# Reading a nanobody interface on a bacterial WYL domain protein

The target is a bacterial WYL domain-containing protein, possibly just one domain of it: MDRDIRRAIANKRLIELLYESKRRVAEPHDYGIQKGAAKLLVYQVGGESSSRIPGWKHLDVAKIERLVVLDQAFRGSRGAAHRHHKSWDVLFARVE

The starting binder is a 113-residue nanobody (VHH): EVQLVESGGGVVQPGGSLRLSCVASRINFGTTLFAWYRQTPGNQRDWLATIYNDGYTTYADSVKGRFTVSRDNAKNTVYLQMNSLRPEDTALYYCRDLQYSYWGQGTLVTVSS

Predicted starting complex, target first:
């Protein structure tokens, strides 16, 4: 999973995953460690969510199941204003 | 159920053009992303292009500059304009919604001299 997340960010590819029993299609943006846990910041563009779609979701990597890197490219970074106060202890990857 | 219907396929000479259509129903078209794929016998479906609900588009390298994806939200329709067609573009062409990941039945494009 770690290698796939890093590649999807580096190559600006959409991901499909299962999270909290919901299928999600998203742009992976930031990946790293926050307070001792791996987190993934995504912009969800398809699938299901308990909150508004499209929109930003901050995922606990430990809860991600069946992650697949899709062939579909996305635009890249949506700018620093959309990252908000995401304090990363370690940043493994960030989309450009 | 979501229903996607592709049309506009046919036989065309190399260098020619076709416009494919994908009419979508039973889906919130205005918030859904759509993609075009193609498939040759014995192979997996290859991604070609994606169009966002805001009109932003992305393309596979193999079709950049020749293919253009567009959408008409009033008609619940996604288009694929294919120009400068080559024999290797011969395939069954599909649209796909990224909300529910449904596929259409496909429309056949044949490029032959």
């Amino acid at each position: 999973m770690d290698r796939d997340i890093r590649r999807a960010i580096a190559n600006k590819r959409l991901i499909e995953l299962l999270y909290e029993s919901k299928r999600r299609v998203a742009e992976p943006h930031d990946y790293g460690i926050q307070k001792g846990a791996a987190k993934l910041l995504v912009y969800q563009v398809g699938g299901e969510s308990s909150s508004r779609i499209p929109g930003w979701k901050h995922l606990d990597v430990a809860k991600i199941e069946r992650l697949v890197v899709l062939d579909q490219a996305f635009r890249g970074s949506r700018g620093a204003a959309h990252r908000h106060h995401k304090s990363w202890d370690v940043l493994f990857a960030r989309v450009e | 159920e979501v229903q996607l219907v592709e049309s506009g396929g046919g036989v065309v000479q190399p260098g020619g053009s076709l416009r494919l259509s994908c009419v979508a129903s039973r889906i919130n078209f205005g918030t859904t992303l759509f993609a075009w794929y193609r498939q040759t016998p014995g192979n997996q479906r290859d991604w070609l292009a994606t169009i966002y609900n805001d009109g932003y588009t992305t393309y596979a390298d193999s079709v950049k500059g020749r293919f253009t994806v567009s959408r008409d939200n009033a008609k619940n329709t996604v288009y694929l304009q294919m120009n400068s067609l080559r024999p290797e573009d011969t395939a069954l062409y599909y649209c796909r919604d990224l909300q529910y990941s449904y596929w259409g039945q496909g429309t056949l494009v044949t490029v032959s001299s």

The target site combines strand residues (R23, V25, E27, V45, G46) with loop residues (R13, L14, G47, E48, I53, P54, D71 through R75, and R78). Numbering is sequential along each chain, without an antibody scheme, and replacements are always in the binder.

All structures and outcomes here are computed, and none has been checked by experiment. The starting nanobody, which has no reliable predicted pose, is the initial running best.

## 1. Y52E/L98S

For predicted binding, Y52E/L98S is beneficial. The nanobody now has a defined pose. In CDR2, E52 forms salt bridges with target R75 and R78, although it sits near the like charge of target E27. In CDR3, S98 hydrogen bonds to the backbone of target V45 and makes a backbone-to-backbone bond with target G47. Either replacement could be responsible, and both enter the running best.

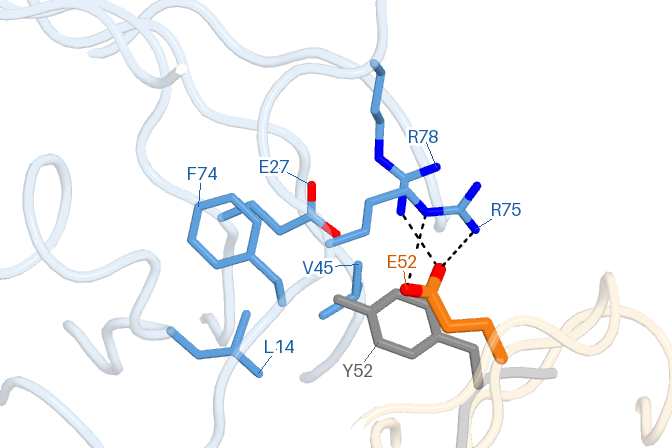
Y52E among target E27, R75 and R78, with the old side chain gray, the new one orange and target residues blue. Dashes in these pictures mark polar contacts in a single prediction; only those that persist from model to model count as bonds in the text.

## 2. Y56T/S101N

Swapping in Y56T/S101N is expected to leave a much weaker binder. In the running best, Y56 in CDR2 lies against target R75, and S101 in CDR3 hydrogen bonds to target R23. The candidate has no dependable pose. Threonine lacks the flat ring that suits an arginine, but N101 may share the blame.

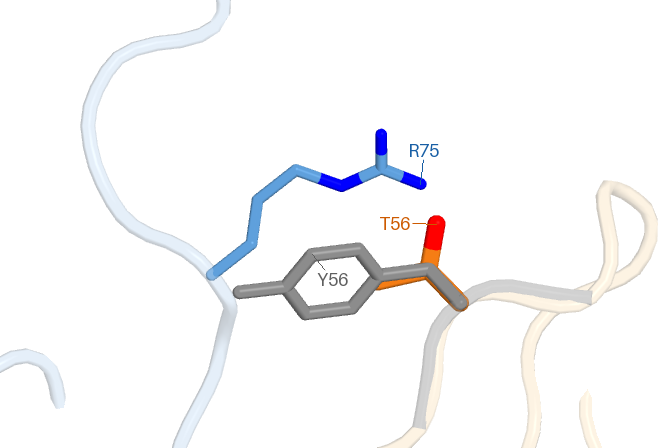
Y56T beside target R75, overlaid on the earlier pose.

## 3. T31L

On a quick pass, T31L seems to hurt modelled binding. T31 in CDR1 only grazes target P54, yet with leucine the pose becomes uncertain. So faint a contact does not explain the result.

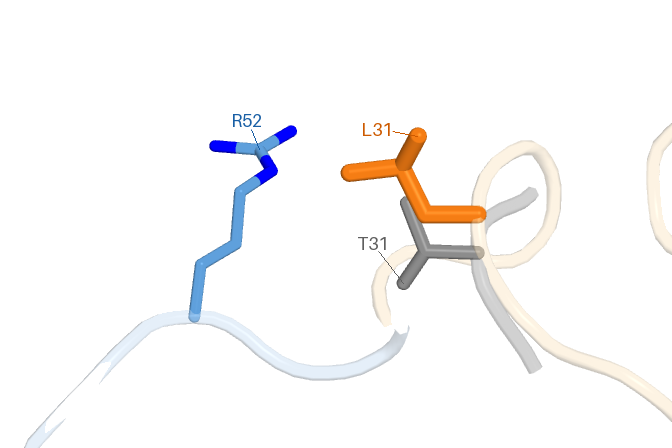
T31L near target R52.

## 4. T31V/L33G

T31V/L33G is very harmful to predicted binding, and no clear pose remains. Valine keeps threonine's shape but lacks its hydroxyl. Glycine removes the CDR1 side chain resting on target V45 and loosens the backbone. That lost hydrophobic contact is a plausible cause, though the replacements are not separated.

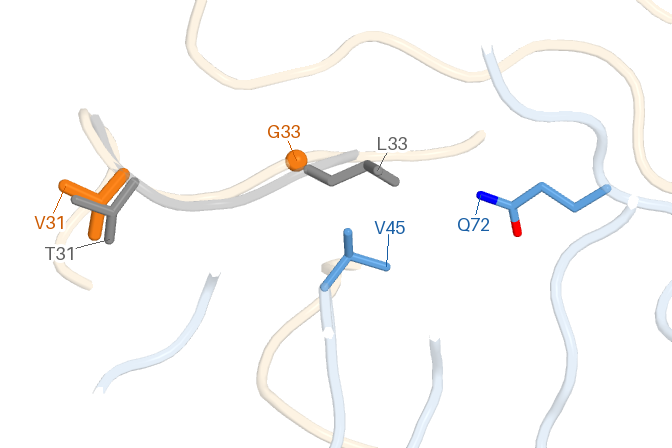
T31V/L33G with target V45 and Q72, overlaid on the earlier pose.

## 5. D54Q/T58V

With D54Q/T58V, the nanobody is predicted to bind far more weakly. In CDR2, D54 forms a salt bridge with target R75 and T58 sits against target F74. Glutamine gives up the charge, valine gives up a hydroxyl, and the candidate cannot be placed reliably.

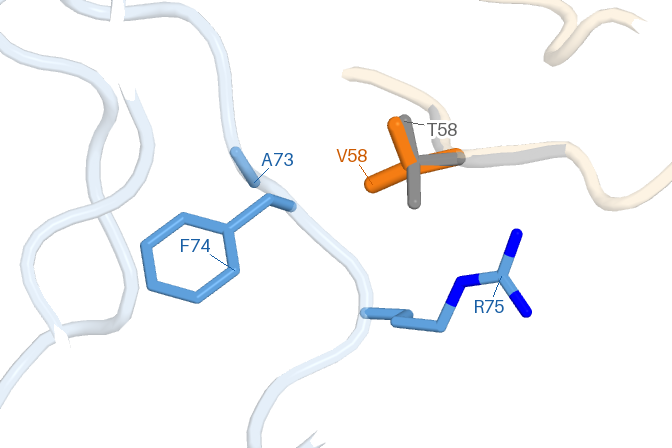
T58V near target A73, F74 and R75, overlaid on the earlier pose.

## 6. D54E/S98G

At a glance, D54E/S98G seems to hurt computed binding badly, leaving the pose unresolved. Glutamate keeps the charge facing target R75 but extends it by one carbon. Glycine has no hydroxyl to offer the backbone of target V45. Either could unsettle the interface.

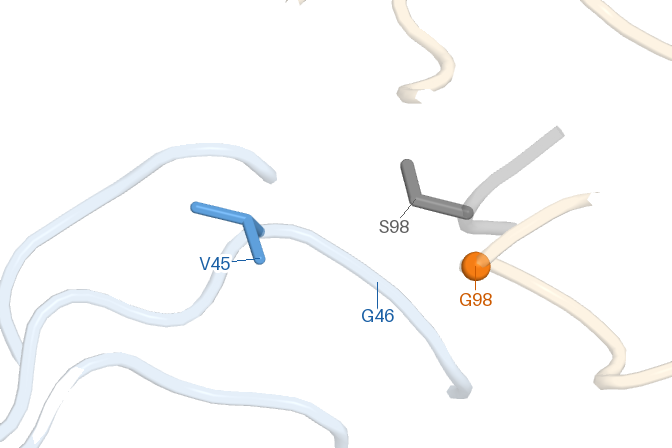
S98G beside target V45 and G46.

## 7. D54E/S98L

For modelled binding, D54E/S98L is strongly detrimental. This time the longer acid accompanies the original leucine at 98, which cannot replace serine's side-chain hydrogen bond to target V45. The pose is again uncertain. Since this candidate and the previous one both contain E54, neither isolates position 98.

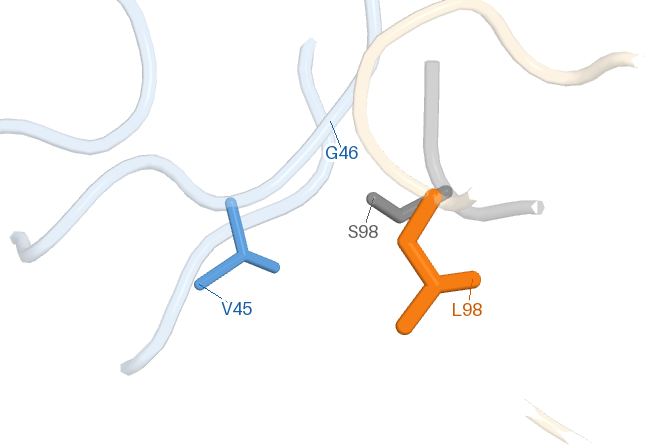
S98L beside target V45 and G46.

## 8. S98L/Q99A

Swapping in S98L/Q99A gives a much weaker predicted binder, with no settled pose. Q99 in CDR3 only brushes target R23, G46, G47 and I53, so the loss of serine's bond to target V45 is the more obvious suspect. Even so, A99 could contribute.

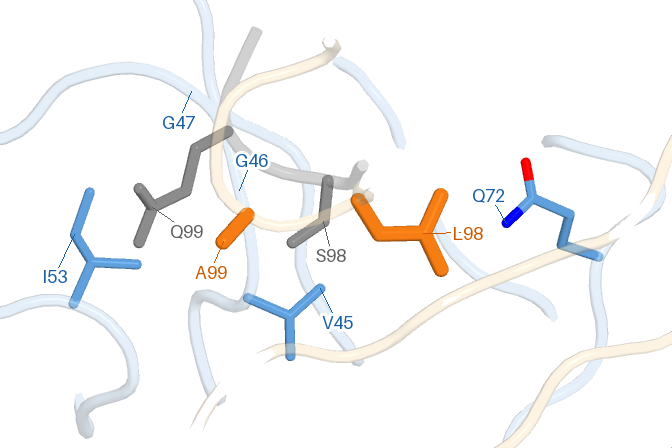
S98L/Q99A with target V45, G46, G47 and I53.

## 9. T50W

T50W seems to hurt predicted binding severely. T50 in CDR2 hydrogen bonds to target Q72, and tryptophan leaves no trustworthy pose. The indole is probably too large for a spot that suits a short polar side chain.

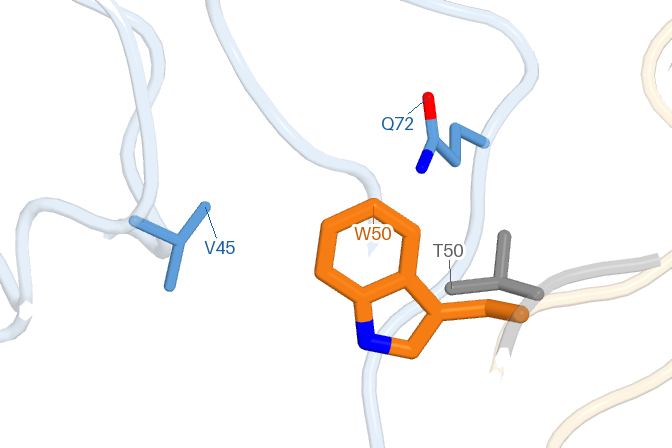
T50W near target V45 and Q72.

## 10. Y56T/S101A

For computed binding, Y56T/S101A is very harmful. The ring against target R75 and the hydroxyl bonded to target R23 both go, and so does the defined pose. Y56T is shared with candidate 2, which suggests the ring matters, but both candidates also alter S101.

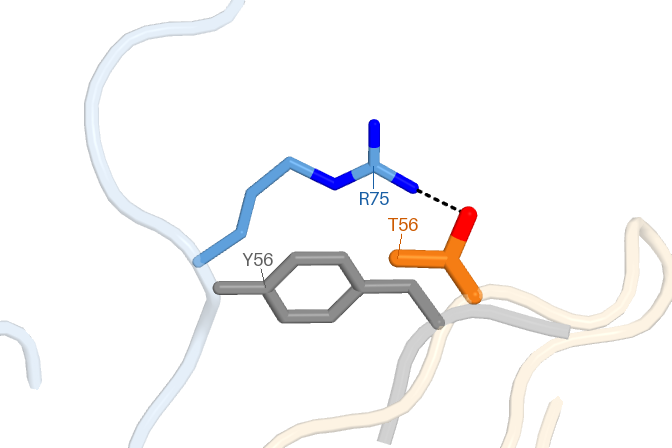
Y56T beside target R75.

## 11. Q99R

Swapping in Q99R is expected to weaken binding. In place of glutamine's light contacts, arginine lies against target G46 and makes a backbone-to-backbone bond with target G47. Those closer contacts do not explain the decline, though a positive charge near target R23 might be unfavorable. The running best still carries only Y52E/L98S.

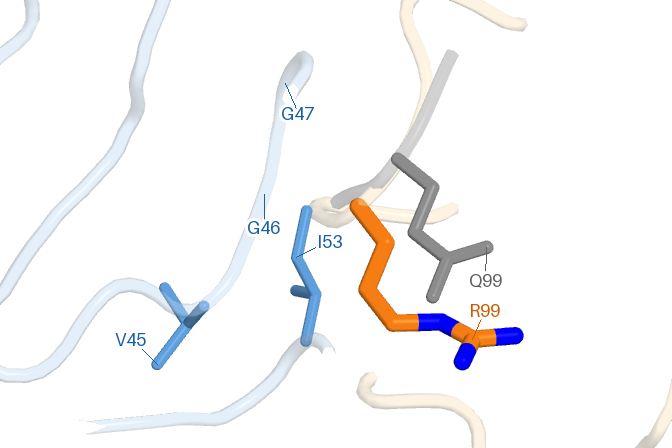
Q99R with target V45, G46, G47 and I53.

## 12. E52W/Y100S

A quick pass on E52W/Y100S says it helps modelled binding a great deal. W52 gives up the salt bridges to target R75 and R78, but rests on target F74 and hydrogen bonds to target E27. An indole can donate a hydrogen bond to the same acid that glutamate would repel.

In CDR3, Y100 has no persistent target contact, and S100 just touches target R23. Binder T58 also gains packing on target A73, and the backbone of binder Q99 bonds to target R23. W52 offers the clearer explanation, but the credit belongs to the pair, and both join the running best.

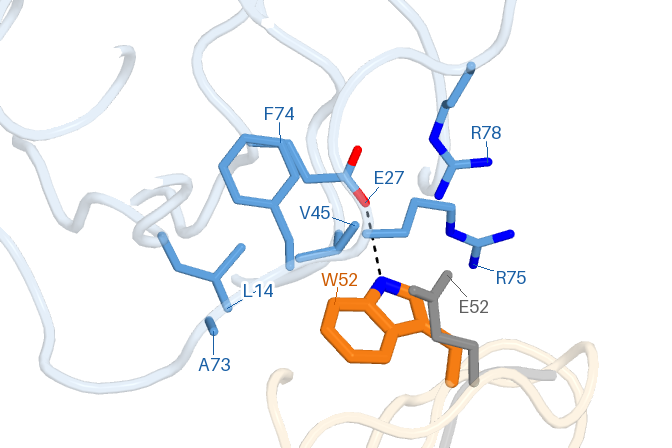
E52W among target E27, F74, R75 and R78.

## 13. L33Y/A35S

L33Y/A35S is highly damaging to predicted binding. Y33 still contacts target V45, while S35 in CDR1 loses alanine's slight touch on target Q72. The pose shifts and three hydrogen bonds disappear: binder T50 to target Q72, binder W52 to target E27, and binder S98's backbone to target G47. The bulkier ring may push the nanobody out of register.

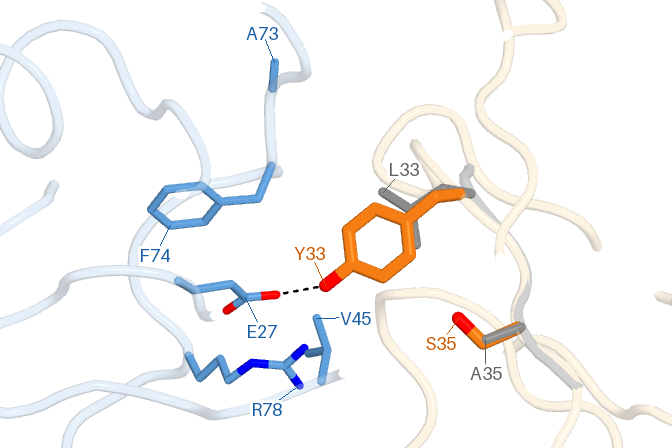
L33Y/A35S with target E27, V45 and F74, the old binder overlaid on the new pose.

## 14. T58Y

Swapping in T58Y leaves a far weaker binder in the prediction. T58 now hydrogen bonds to the backbone of target A73 and nestles against both that residue and target F74. With tyrosine there is no reliable pose, probably because its hydroxyl sits too far out and its ring needs too much room.

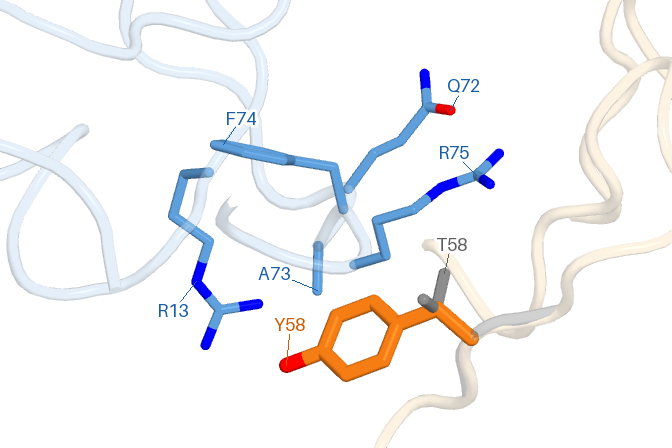
T58Y near target Q72, A73 and F74, overlaid on the earlier pose.

## 15. L33K/S101R

L33K/S101R seems to hurt computed binding sharply, and the pose is undetermined. Lysine brings a charge to the hydrophobic contact with target V45. Arginine brings another near target R23, which S101 only skims at this stage. Both look like poor chemical matches.

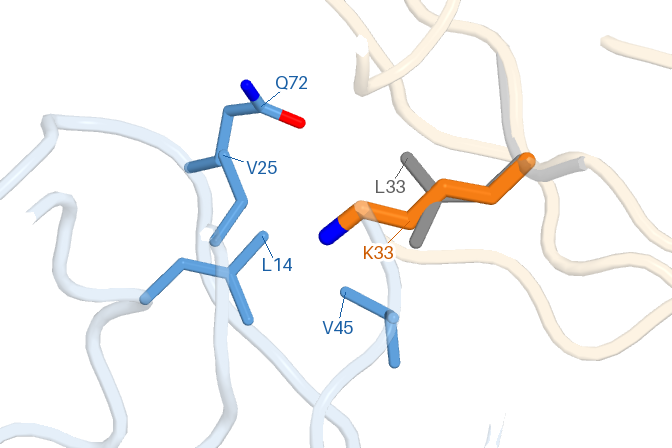
L33K near target V25, V45 and Q72, overlaid on the earlier pose.

## 16. T31Y/Y56E

For predicted binding, T31Y/Y56E is very harmful. T31 lightly touches target I53 and P54, while Y56 lies on target R75. Glutamate could in principle pair with that arginine, but no convincing pose emerges. The added bulk at 31 and the lost ring at 56 are both possible causes.

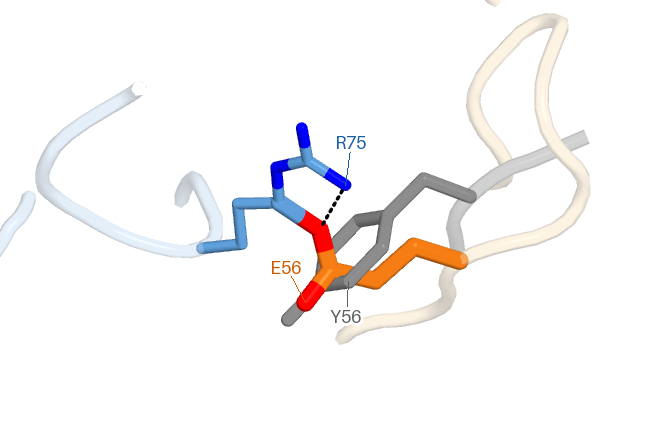
Y56E beside target R75.

## 17. S101Y

Swapping in S101Y is expected to make a stronger binder. Serine's glancing contact with target R23 becomes real packing, likely because a tyrosine ring offers arginine a broad surface. In CDR1, T32 gains a bond to the backbone of target V45 and packs against target V45 and P54. Binder S98 loses its backbone bond with target G47, but the trade is favorable, and Y101 joins the running best.

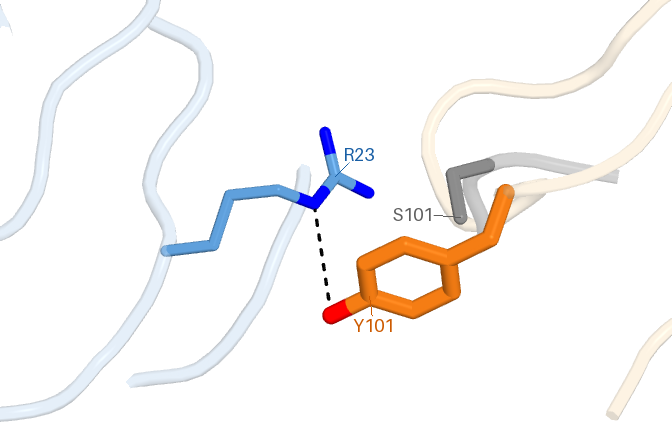
S101Y beside target R23.

## 18. T32L/Y56W

On a quick pass, T32L/Y56W seems to hurt modelled binding greatly. L32 keeps none of threonine's steady contacts with target V45 and P54. W56 stays on target R75 and also reaches target F74.

Elsewhere, binder S98 regains its backbone bond with target G47, and binder Y101 bonds to target E48. Against that, binder W47 comes off target A73, binder T58 comes off target F74, and S98 loses a backbone bond to target R23. Losing the CDR1 anchor may be the main cost, though W56 could also disturb its neighbors.

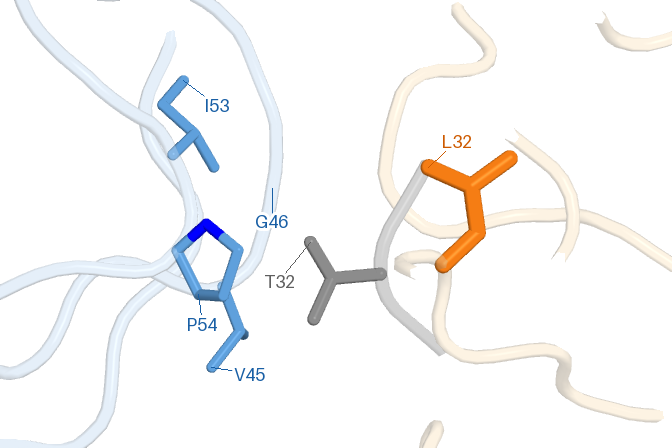
T32L with target V45, G46, I53 and P54.

## 19. D54Y/Y56Q

D54Y/Y56Q is strongly harmful to predicted binding. Target R75 loses both its salt-bridge partner and the ring at 56, and the pose is no longer well defined. A tyrosine at 54 apparently does not make up for them.

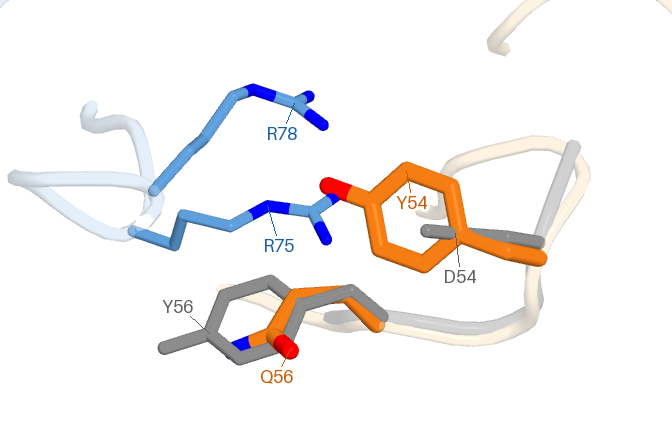
D54Y/Y56Q near target R75 and R78, overlaid on the earlier pose.

## What this target wants

The best design overall is candidate 17, carrying Y52W/L98S/Y100S/S101Y relative to the start: EVQLVESGGGVVQPGGSLRLSCVASRINFGTTLFAWYRQTPGNQRDWLATIWNDGYTTYADSVKGRFTVSRDNAKNTVYLQMNSLRPEDTALYYCRDSQSYYWGQGTLVTVSS

Its modelled interface is confident, and its predicted binding is far better than the starting nanobody's.

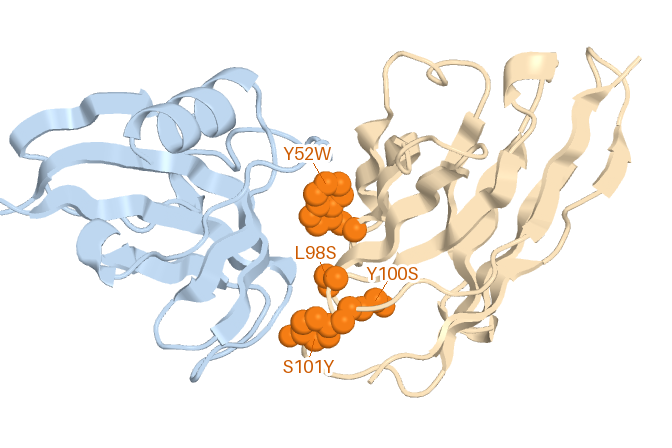
The final complex, with the target pale blue, the binder pale orange and side chains that differ from the start as orange spheres.

The predictions favor aromatics at three binder positions: W52 by target E27 and F74, Y56 on target R75, and Y101 on target R23. D54 adds a short acid for target R75. Of these, only Y101 is supported by a replacement made alone.

They also favor small hydroxyl side chains for close hydrogen bonds: T50 to target Q72, T58 to the backbone of target A73, and T32 and S98 to the backbone of target V45. Binder L33 covers V45 with a medium hydrophobic side chain, while binder Q99 bonds to target R23 and G47. In the framework, the unchanged Y37 bonds to target Q72, and W47 lies across target D71 through A73.

The clearest things to avoid are large rings at 50 and 58, leucine at 31 and arginine at 99, each predicted to weaken binding on its own. Changes at 32, 33, 54 and 56, or away from S98, also fare poorly, though only ever in pairs. Extra contacts alone do not guarantee a predicted gain, so check what each replacement does to the rest of the interface.